# Designing an antibody Fv against Mu-like prophage protein gp16

An arginine sits one residue from the C-terminus of the target sequence, taken from Mu-like prophage protein gp16. Its long side chain ends in a positive charge and can donate hydrogen bonds in several directions. All structures and binding effects described here are computed, not measured.

Target sequence: MKSKYIKLIHIAKSQLNLDDDTYRHLLLNITKKTSTKDMTVWELEKILNNFKSKGFKVKSSKKTGKITATEPVHKKIRSLWLALADAGEIKNRSEKAINSYVKRITGVEVMDWLTKKQARVVIESLKSWQARI

Starting Fv: VH: DVQLQESGPSLVKPSQTLSLTCSVTGDSITDDEWSWIRKFPGNRLEYMGYVASGGFIIYNPSLKSRISITRDTSKNQYYLDLNSVTTEDTATYYCANLIRNYWGQGTLVTVSA VL: DIVLTQSPATLSVTPGNSVSLSCRASQSVSILLHWYQQKSHESPRLLIKAISTRMSGIPSRFSGSGSGTDFTLSINSVETEDFGMYFCQQGSGPLYTFGGGTKLEIK

A model of the two together, with the target as the first chain:
């Protein structure tokens, strides 16, 4: 949960073109802390909401198909998806297709927004699908 | 030789819970997908859902508010509970493993006042 | 989820004639498309696995074909034991689904 929010905050810093001094002043002003490592989930959420109000848009990657999440469960989902594609079950390898499947299983629009529990549900559904082959 | 046997009541009243047991012999239910499927009087089949490794469950969205599938690996049994039944739930209910092509005999459950 | 539409709903045939049963998917399915036969008071019997692989003990008069969204079960020279219900079934994605069925009956 926290690592998902921390990743999005770092993406937002880049999207909003914030230099390091400006970024840390924003964190300090919102939470009285200068490092995301020291923050609670509530504090991280406050920062993310502030960045969204400043124009940060959470969108799935297009054209590249790359997933920017580094969470181990997201890597597992991606690996299982690509294994099904290698087996001929899936023709579309893109992030958009993965997110559509994630939405079907969990109702969550983007893989990066999954809780750990939701990600495990997606992983188990993909493992069950793979066992059918 | 693997056998799947459905058991439970043959008559259930509307608004009650339909509860069935699938007893499996000759193979373990800890792996694979273990399914419930039903056949309506008009011969239409409906896939209801499964329980799989680690207790993972998937349900047909049309049933998701009413259905529960559980298992007891120590008894090698898995279960169907269908809440708030109506006469439209009258069907022959099958337990099955579609990966290995195992099917129970089916049990007719009638929902009637 | 993937909807499978079978046609015709009922097919009347004189034994000895050949028939084709159609199954269409609402979106592309992979190789996990199967055909079942179900006679009165029996459990479904798997005939054809993975589009075209005939199960052991199934007569050679049964065959499956197709790809993508369109699939066919063919029965060459129908015999009296072949009458009953026929279902297609898919296992791609999270949920299995069955087609609505085709009843094969004597003309």
């Amino acid at each position: 949960m926290k690592s998902k929010y921390i990743k999005l905050i770092h993406i937002a810093k880049s999207q909003l073109n914030l230099d390091d001094d400006t970024y840390r002043h924003l964190l300090l002003n919102i939470t009285k802390k200068t490092s995301t490592k020291d923050m609670t989930v509530w504090e991280l959420e406050k920062i993310l909401n502030n960045f969204k109000s400043k124009g940060f848009k959470v969108k799935s990657s297009k054209k590249t198909g790359k997933i920017t999440a580094t969470e181990p469960v997201h890597k597992k989902i991606r690996s299982l998806w690509l294994a099904l594609a290698d087996a001929g079950e899936i023709k579309n390898r893109s992030e958009k297709a993965i997110n559509s499947y994630v939405k079907r299983i969990t109702g969550v629009e983007v893989m990066d927004w999954l809780t750990k529990k939701q990600a495990r549900v997606v992983i188990e559904s993909l493992k069950s699908w793979q066992a059918r082959i | 030789d693997v056998q799947l046997q459905e058991s439970g009541p043959s008559l259930v009243k509307p608004s009650q819970t339909l509860s069935l047991t699938c007893s499996v012999t000759g193979d373990s239910i800890t792996d694979d997908e273990w399914s419930w499927i039903r056949k309506f009087p008009g011969n239409r089949l409906e896939y209801m859902g499964y329980v799989a490794s680690g207790g993972f469950i998937i349900y047909n969205p049309s049933l998701k508010s009413r259905i529960s599938i559980t298992r007891d690996t120590s008894k090698n049994q898995y279960y169907l509970d269908l809440n708030s039944v109506t006469t439209e739930d009258t069907a022959t209910y099958y337990c099955a493993n579609l990966i290995r092509n195992y099917w129970g005999q089916g049990t007719l459950v009638t929902v009637s006042a | 989820d993937i909807v499978l539409t079978q046609s015709p709903a009922t097919l009347s045939v004189t034994p000895g004639n050949s028939v084709s049963l159609s199954c269409r998917a609402s979106q592309s399915v992979s190789i996990l498309l199967h055909w079942y036969q179900q006679k009165s008071h029996e459990s479904p019997r798997l005939l054809i696995k993975a589009i075209s692989t005939r199960m052991s003990g199934i007569p050679s008069r049964f065959s499956g074909s197709g790809s993508g969204t369109d699939f066919t079960l063919s029965i060459n020279s129908v015999e009296t034991e072949d009458f009953g219900m026929y279902f297609c079934q898919q296992g791609s994605g999270p949920l299995y689904t069955f087609g609505g069925g085709t009843k094969l009956e004597i003309k």

Numbering runs sequentially along each chain, without an antibody numbering scheme. The arginine is target R132, in a mostly helical site that also includes target R104 and a loop bearing target G88 and E89. Each step alters the parent sequence, meaning the best design so far.

## Step 1. Light L95D and Y96S

In CDR-L3, light L95 only grazes target R104 and R132, while light Y96 rests against R132 and hydrogen-bonds to it. Together, L95D and Y96S make predicted binding stronger, and both enter the parent sequence.

Light D95 forms a salt bridge with target R104, which loses its bridge to light D1, and light S96 makes no lasting contact. Heavy Y50 now hydrogen-bonds to target R132, while light P94 loses its backbone bond there. New backbone hydrogen bonds join heavy Y59 to target R104 and light I31 to target E89. The new charge pair plausibly helps, but neither substitution is tested alone.

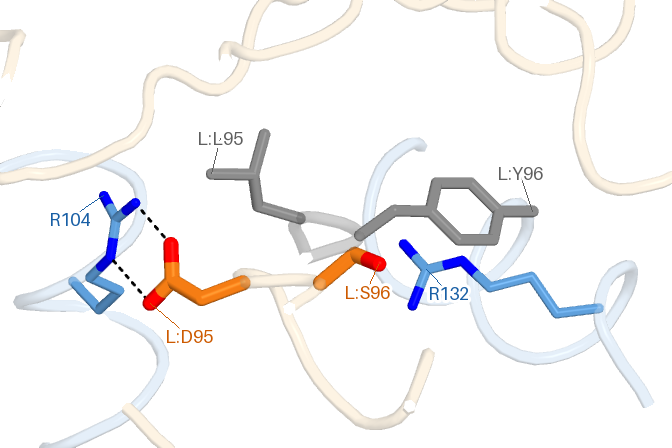
Light L95D and Y96S near target R104 and R132, with old side chains gray, new ones orange and target residues blue. The close-ups each come from a single predicted structure, whose polar contacts are dashed; some don't hold up in repeat predictions, and the text doesn't count them.

## Step 2. Heavy Y59R and light D95G

Heavy Y59, in CDR-H2, holds target R104 through a backbone hydrogen bond, and light D95 pairs with its charge. With Y59R and D95G, predicted binding suffers badly, and the parent sequence stands.

The variant cannot be placed reliably on the target. Removing an acid and adding a base near an arginine may be unfavorable, though the two effects cannot be separated.

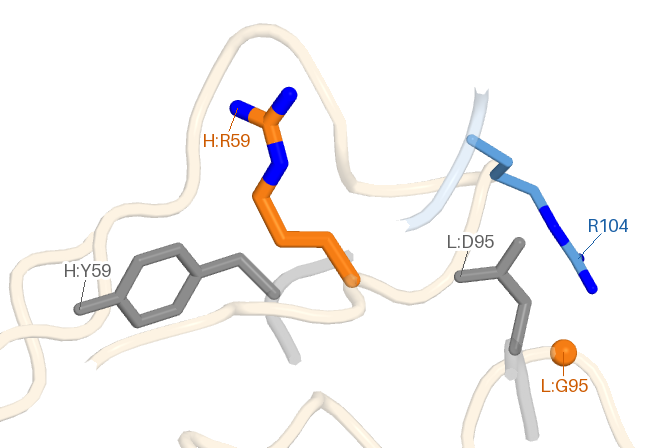
Heavy Y59R and light D95G near target R104.

## Step 3. Light G91A

Light G91, in CDR-L3, hydrogen-bonds to target R132 through its backbone. Benchmarked against the parent sequence, the G91A variant ranks higher for predicted binding and is carried forward.

The bond persists and no new contact explains the gain. Alanine allows fewer backbone conformations than glycine, so it may steady the loop.

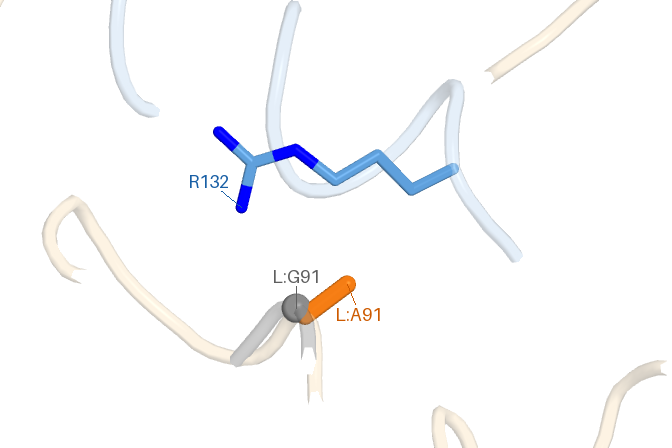
Light G91A near target R132.

## Step 4. Heavy E33G and light G93S

Heavy E33, in CDR-H1, lies against target S128 and R132, with a hydrogen bond to the first and a salt bridge to the second. The backbone of light G93 also bonds to R132. Combining E33G and G93S makes predicted binding much weaker, and both are discarded.

No dependable model of the complex emerges. Losing the carboxylate or crowding the light-chain loop could each disturb the hold on target R132.

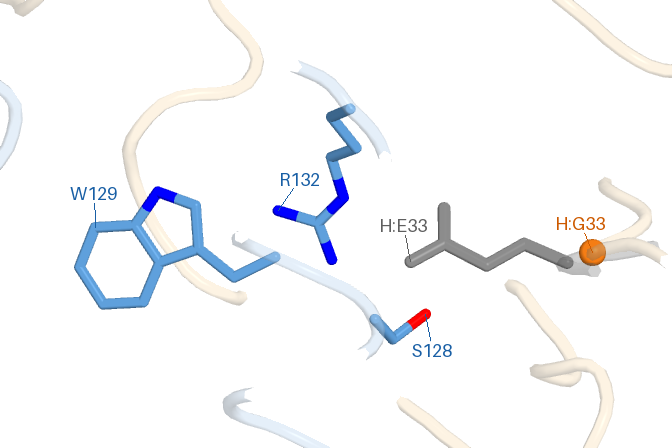
Heavy E33G, laid onto the earlier design's pose, with target S128, W129 and R132.

## Step 5. Heavy A52H and light L32Q

Heavy A52, in CDR-H2, just reaches target S128. Light L32, in CDR-L1, nestles against target E89, R132 and I133. Under A52H and L32Q, predicted binding falls sharply, and neither is kept.

The bound position becomes uncertain. Histidine may be too bulky, or glutamine too polar to replace leucine's packing; this pair does not distinguish the possibilities.

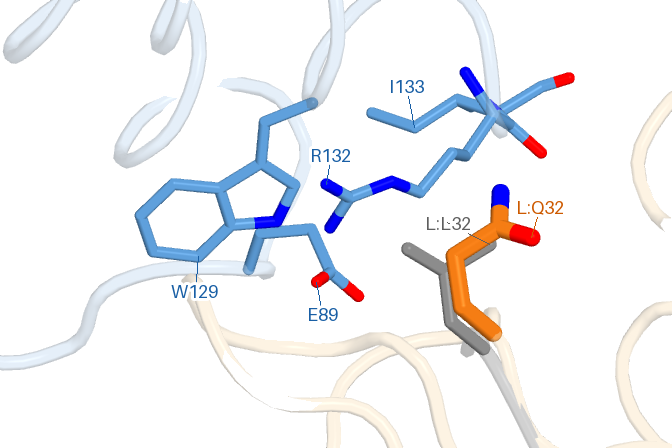
Light L32Q, laid onto the earlier design's pose, with target E89, W129, R132 and I133.

## Step 6. Light S92L

Light S92, in CDR-L3, hydrogen-bonds to target E89 and touches target W129. The S92L variant ranks far below the parent sequence for predicted binding and is dropped.

It has no trustworthy docked structure. Leucine lacks a hydroxyl to offer the glutamate and probably needs more room than the site provides.

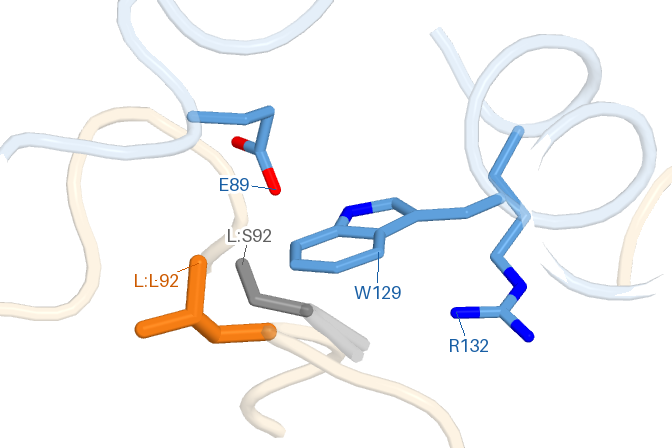
Light S92L, laid onto the earlier design's pose, with target E89, W129 and R132.

## Step 7. Light G93E

Light G93 contributes a backbone hydrogen bond to target R132. G93E makes predicted binding far weaker, so glycine stays.

The model settles on no clear binding arrangement. Although an acid might seem suited to the nearby arginines, this position may lack room for a side chain or need a conformation that favors glycine. Either would also fit step 4.

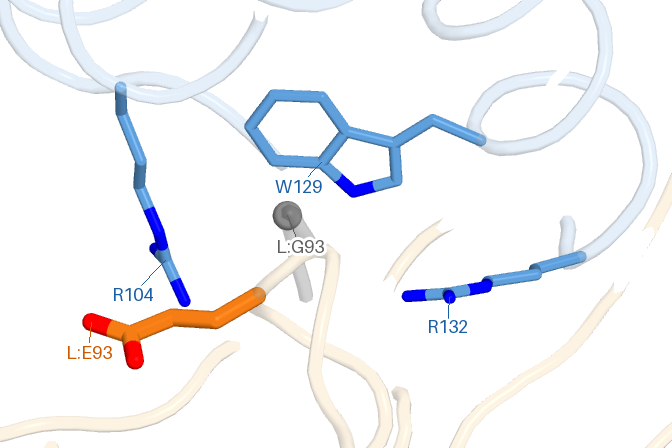
Light G93E near target R104, W129 and R132.

## Step 8. Light S30T

Light S30, in CDR-L1, hydrogen-bonds to the backbone of target G88 and leans on target E89. With S30T, predicted binding is essentially unaffected, and the parent sequence is retained.

Threonine preserves the bond, presses against target G88 and hydrogen-bonds to target E89. These additions bring no evident benefit, perhaps because exposed polar groups are served equally well by water.

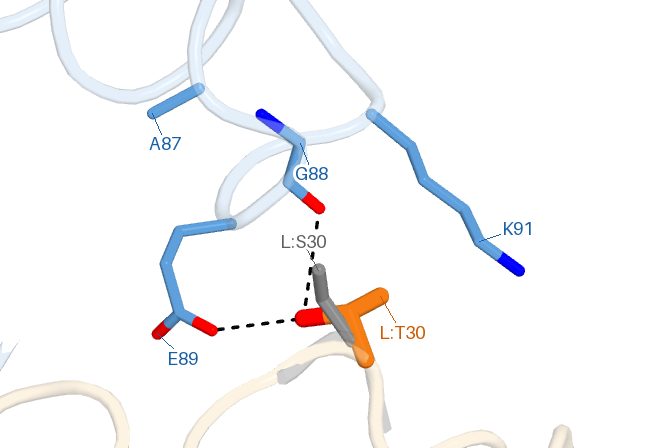
Light S30T near target A87, G88, E89 and K91.

## Step 9. Light S30G

The same serine, with its contacts to target G88 and E89, now becomes glycine. Against the parent sequence, the S30G variant ranks higher for predicted binding and is adopted.

Light G30 only brushes those residues, while light I31 gains contact with target G88 and loses it with target I133. Removing the side chain may let CDR-L1 settle more comfortably against the target loop, a freedom neither serine nor threonine offers.

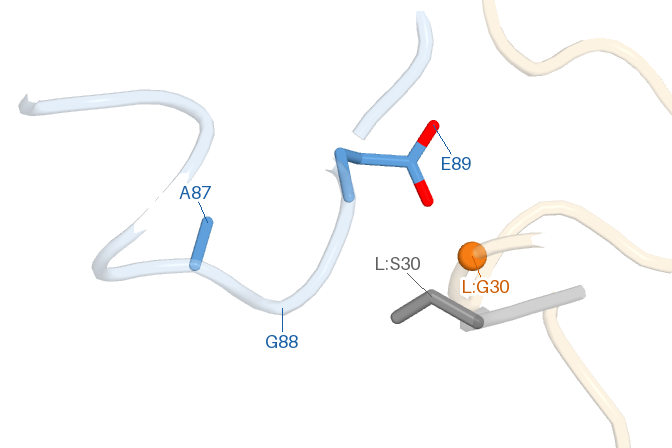
Light S30G near target A87, G88 and E89.

## Step 10. Light M55L

Light M55, in CDR-L2, has no persistent contact with the target. M55L makes predicted binding no different to any clear degree and is not kept.

Leucine also stays clear of the target, so this exchange of hydrophobic residues probably has little to influence.

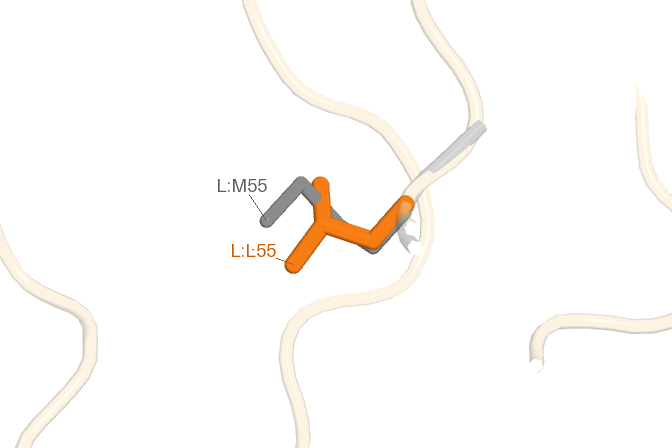
Light M55L, with no target residue close enough to draw.

## Step 11. Light S92R

Light S92 still hydrogen-bonds to target E89. With S92R, predicted binding suffers severely, and serine remains.

Arginine bonds to the backbone of target E89 and lies against target W129, but forms no salt bridge. Opposite charges alone do not ensure a good pairing: like leucine, arginine may be too large here.

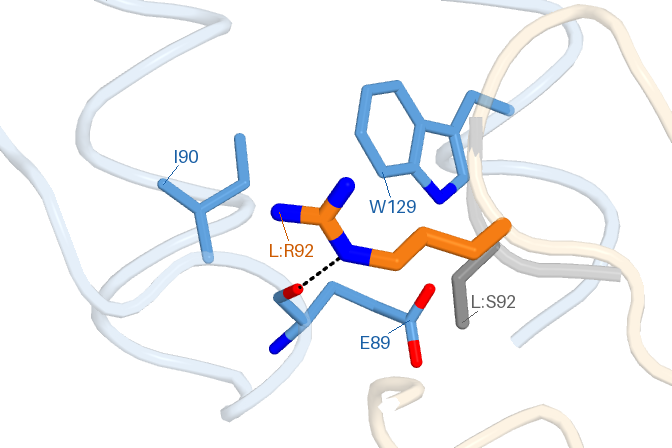
Light S92R near target E89, I90 and W129.

## Step 12. Heavy N101D

Heavy N101, in CDR-H3, does not consistently touch the target. The N101D variant ranks about level with the parent sequence for predicted binding, so the parent is unchanged.

Aspartate finds no partner either, and heavy I99 loses contact with target A131. The added charge is probably too remote to help.

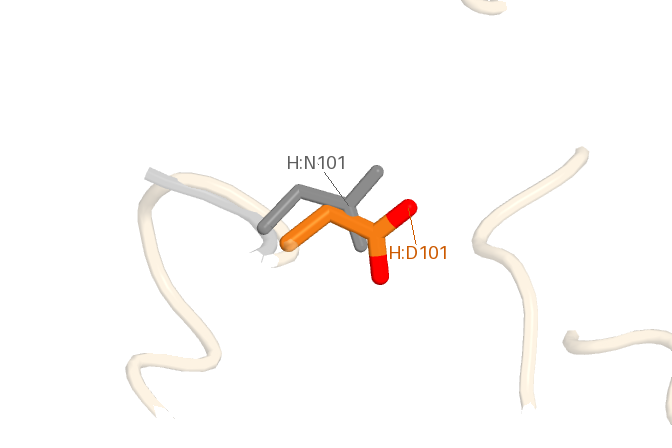
Heavy N101D, with no target residue close enough to draw.

## Step 13. Light I31V

Light I31, in CDR-L1, rests on target G88 and E89, with a backbone hydrogen bond to E89. I31V leaves predicted binding about the same and is not carried forward.

Valine keeps these contacts, suggesting that isoleucine's extra carbon contributes little.

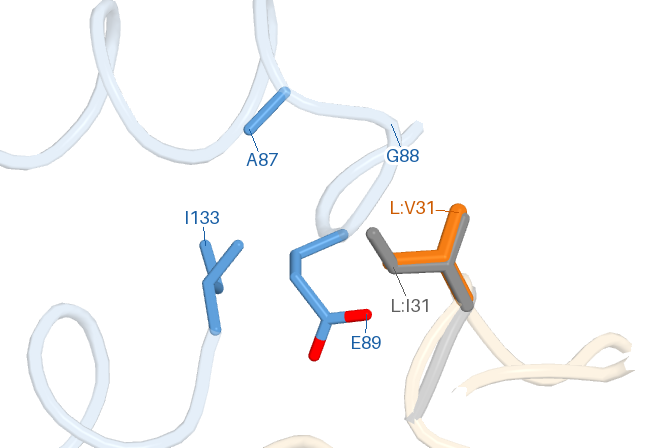
Light I31V near target A87, G88, E89 and I133.

## Step 14. Light L32W

Light L32 fits against target E89, R132 and I133, and its backbone bonds to E89. With L32W, predicted binding deteriorates greatly, so leucine is retained.

The variant's placement is unreliable. The indole ring may overfill this space; together with step 5, that hints at a need for both moderate size and hydrophobicity.

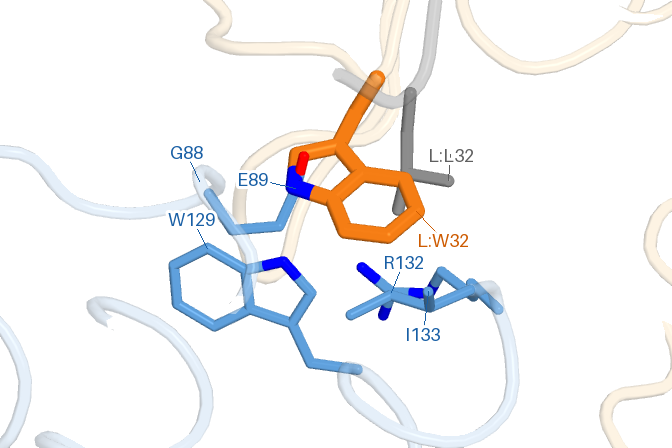
Light L32W, laid onto the earlier design's pose, with target G88, E89, W129, R132 and I133.

## Step 15. Light S92P

Proline now replaces light S92, the hydrogen-bond partner of target E89. The S92P variant ranks far lower than the parent sequence for predicted binding and is set aside.

No convincing complex results. Proline restricts the backbone and, like leucine and arginine, removes the small hydroxyl side chain that this position appears to need.

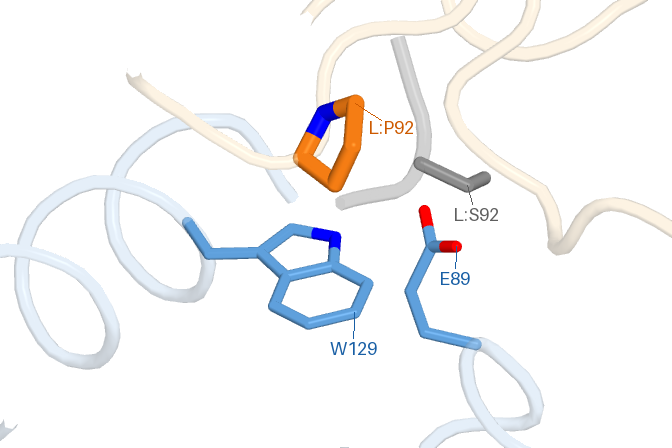
Light S92P near target E89 and W129.

## Step 16. Heavy A52V

Heavy A52 makes only glancing contact with target S128. A52V makes predicted binding stronger and joins the parent sequence.

Valine sits against target E124 and S128. Heavy F56 gains contact with target R120, heavy I58 with target I105, and heavy P61 with target R104. Meanwhile, heavy F56 leaves target S125, and heavy E33 loses its packing against target S128 and R132 but keeps its polar bonds. A compact branched side chain probably fills a gap and reseats CDR-H2; the histidine of step 5 may have exceeded that space.

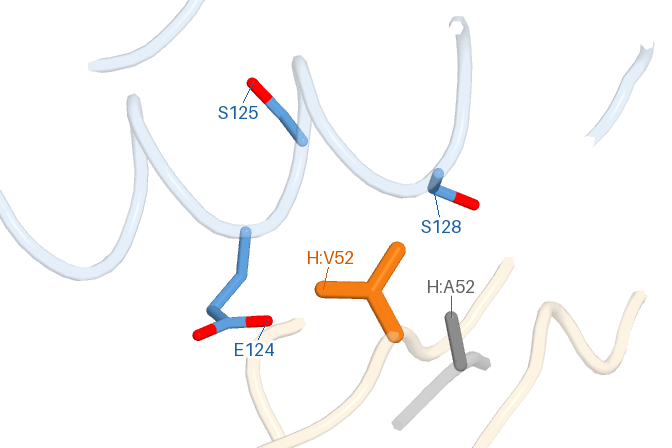
Heavy A52V near target E124, S125 and S128.

## The resulting design

The best design carries heavy A52V and light S30G, G91A, L95D and Y96S. Its predicted binding is far better than that of the starting Fv, and its interface is modelled with confidence.

Final Fv: VH: DVQLQESGPSLVKPSQTLSLTCSVTGDSITDDEWSWIRKFPGNRLEYMGYVVSGGFIIYNPSLKSRISITRDTSKNQYYLDLNSVTTEDTATYYCANLIRNYWGQGTLVTVSA VL: DIVLTQSPATLSVTPGNSVSLSCRASQSVGILLHWYQQKSHESPRLLIKAISTRMSGIPSRFSGSGSGTDFTLSINSVETEDFGMYFCQQASGPDSTFGGGTKLEIK

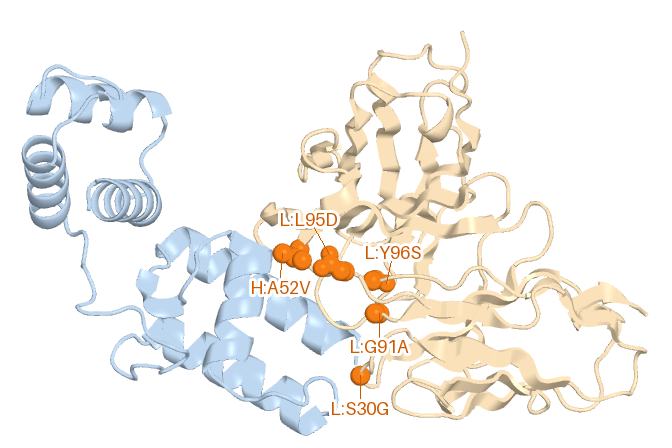
The final complex, with the target pale blue, the binder pale orange and side chains that differ from the start as orange spheres.

## What this target wants from a binder

The predictions favor surrounding target R132 with an acid at heavy 33, a hydrogen-bonding tyrosine at heavy 50, aliphatic packing from heavy I99 and light L32, and backbone bonds from light A91 and G93. At target R104, they favor aspartate at light 95, though its contribution is never isolated.

Near target G88 and E89, the predictions favor glycine at light 30, isoleucine or valine at light 31, and serine at light 92. Along the helix bearing target E124 and S128, they favor valine at heavy 52, with heavy F56 and I58 providing neighboring hydrophobic contacts.

The predictions argue against bulk or proline at light 92, replacing glycine at light 93, and a large ring at light 32. They also counsel caution in removing the acids that face the target's arginines. Overall, they favor modest side chains that fit closely and leave the backbone hydrogen bonds intact.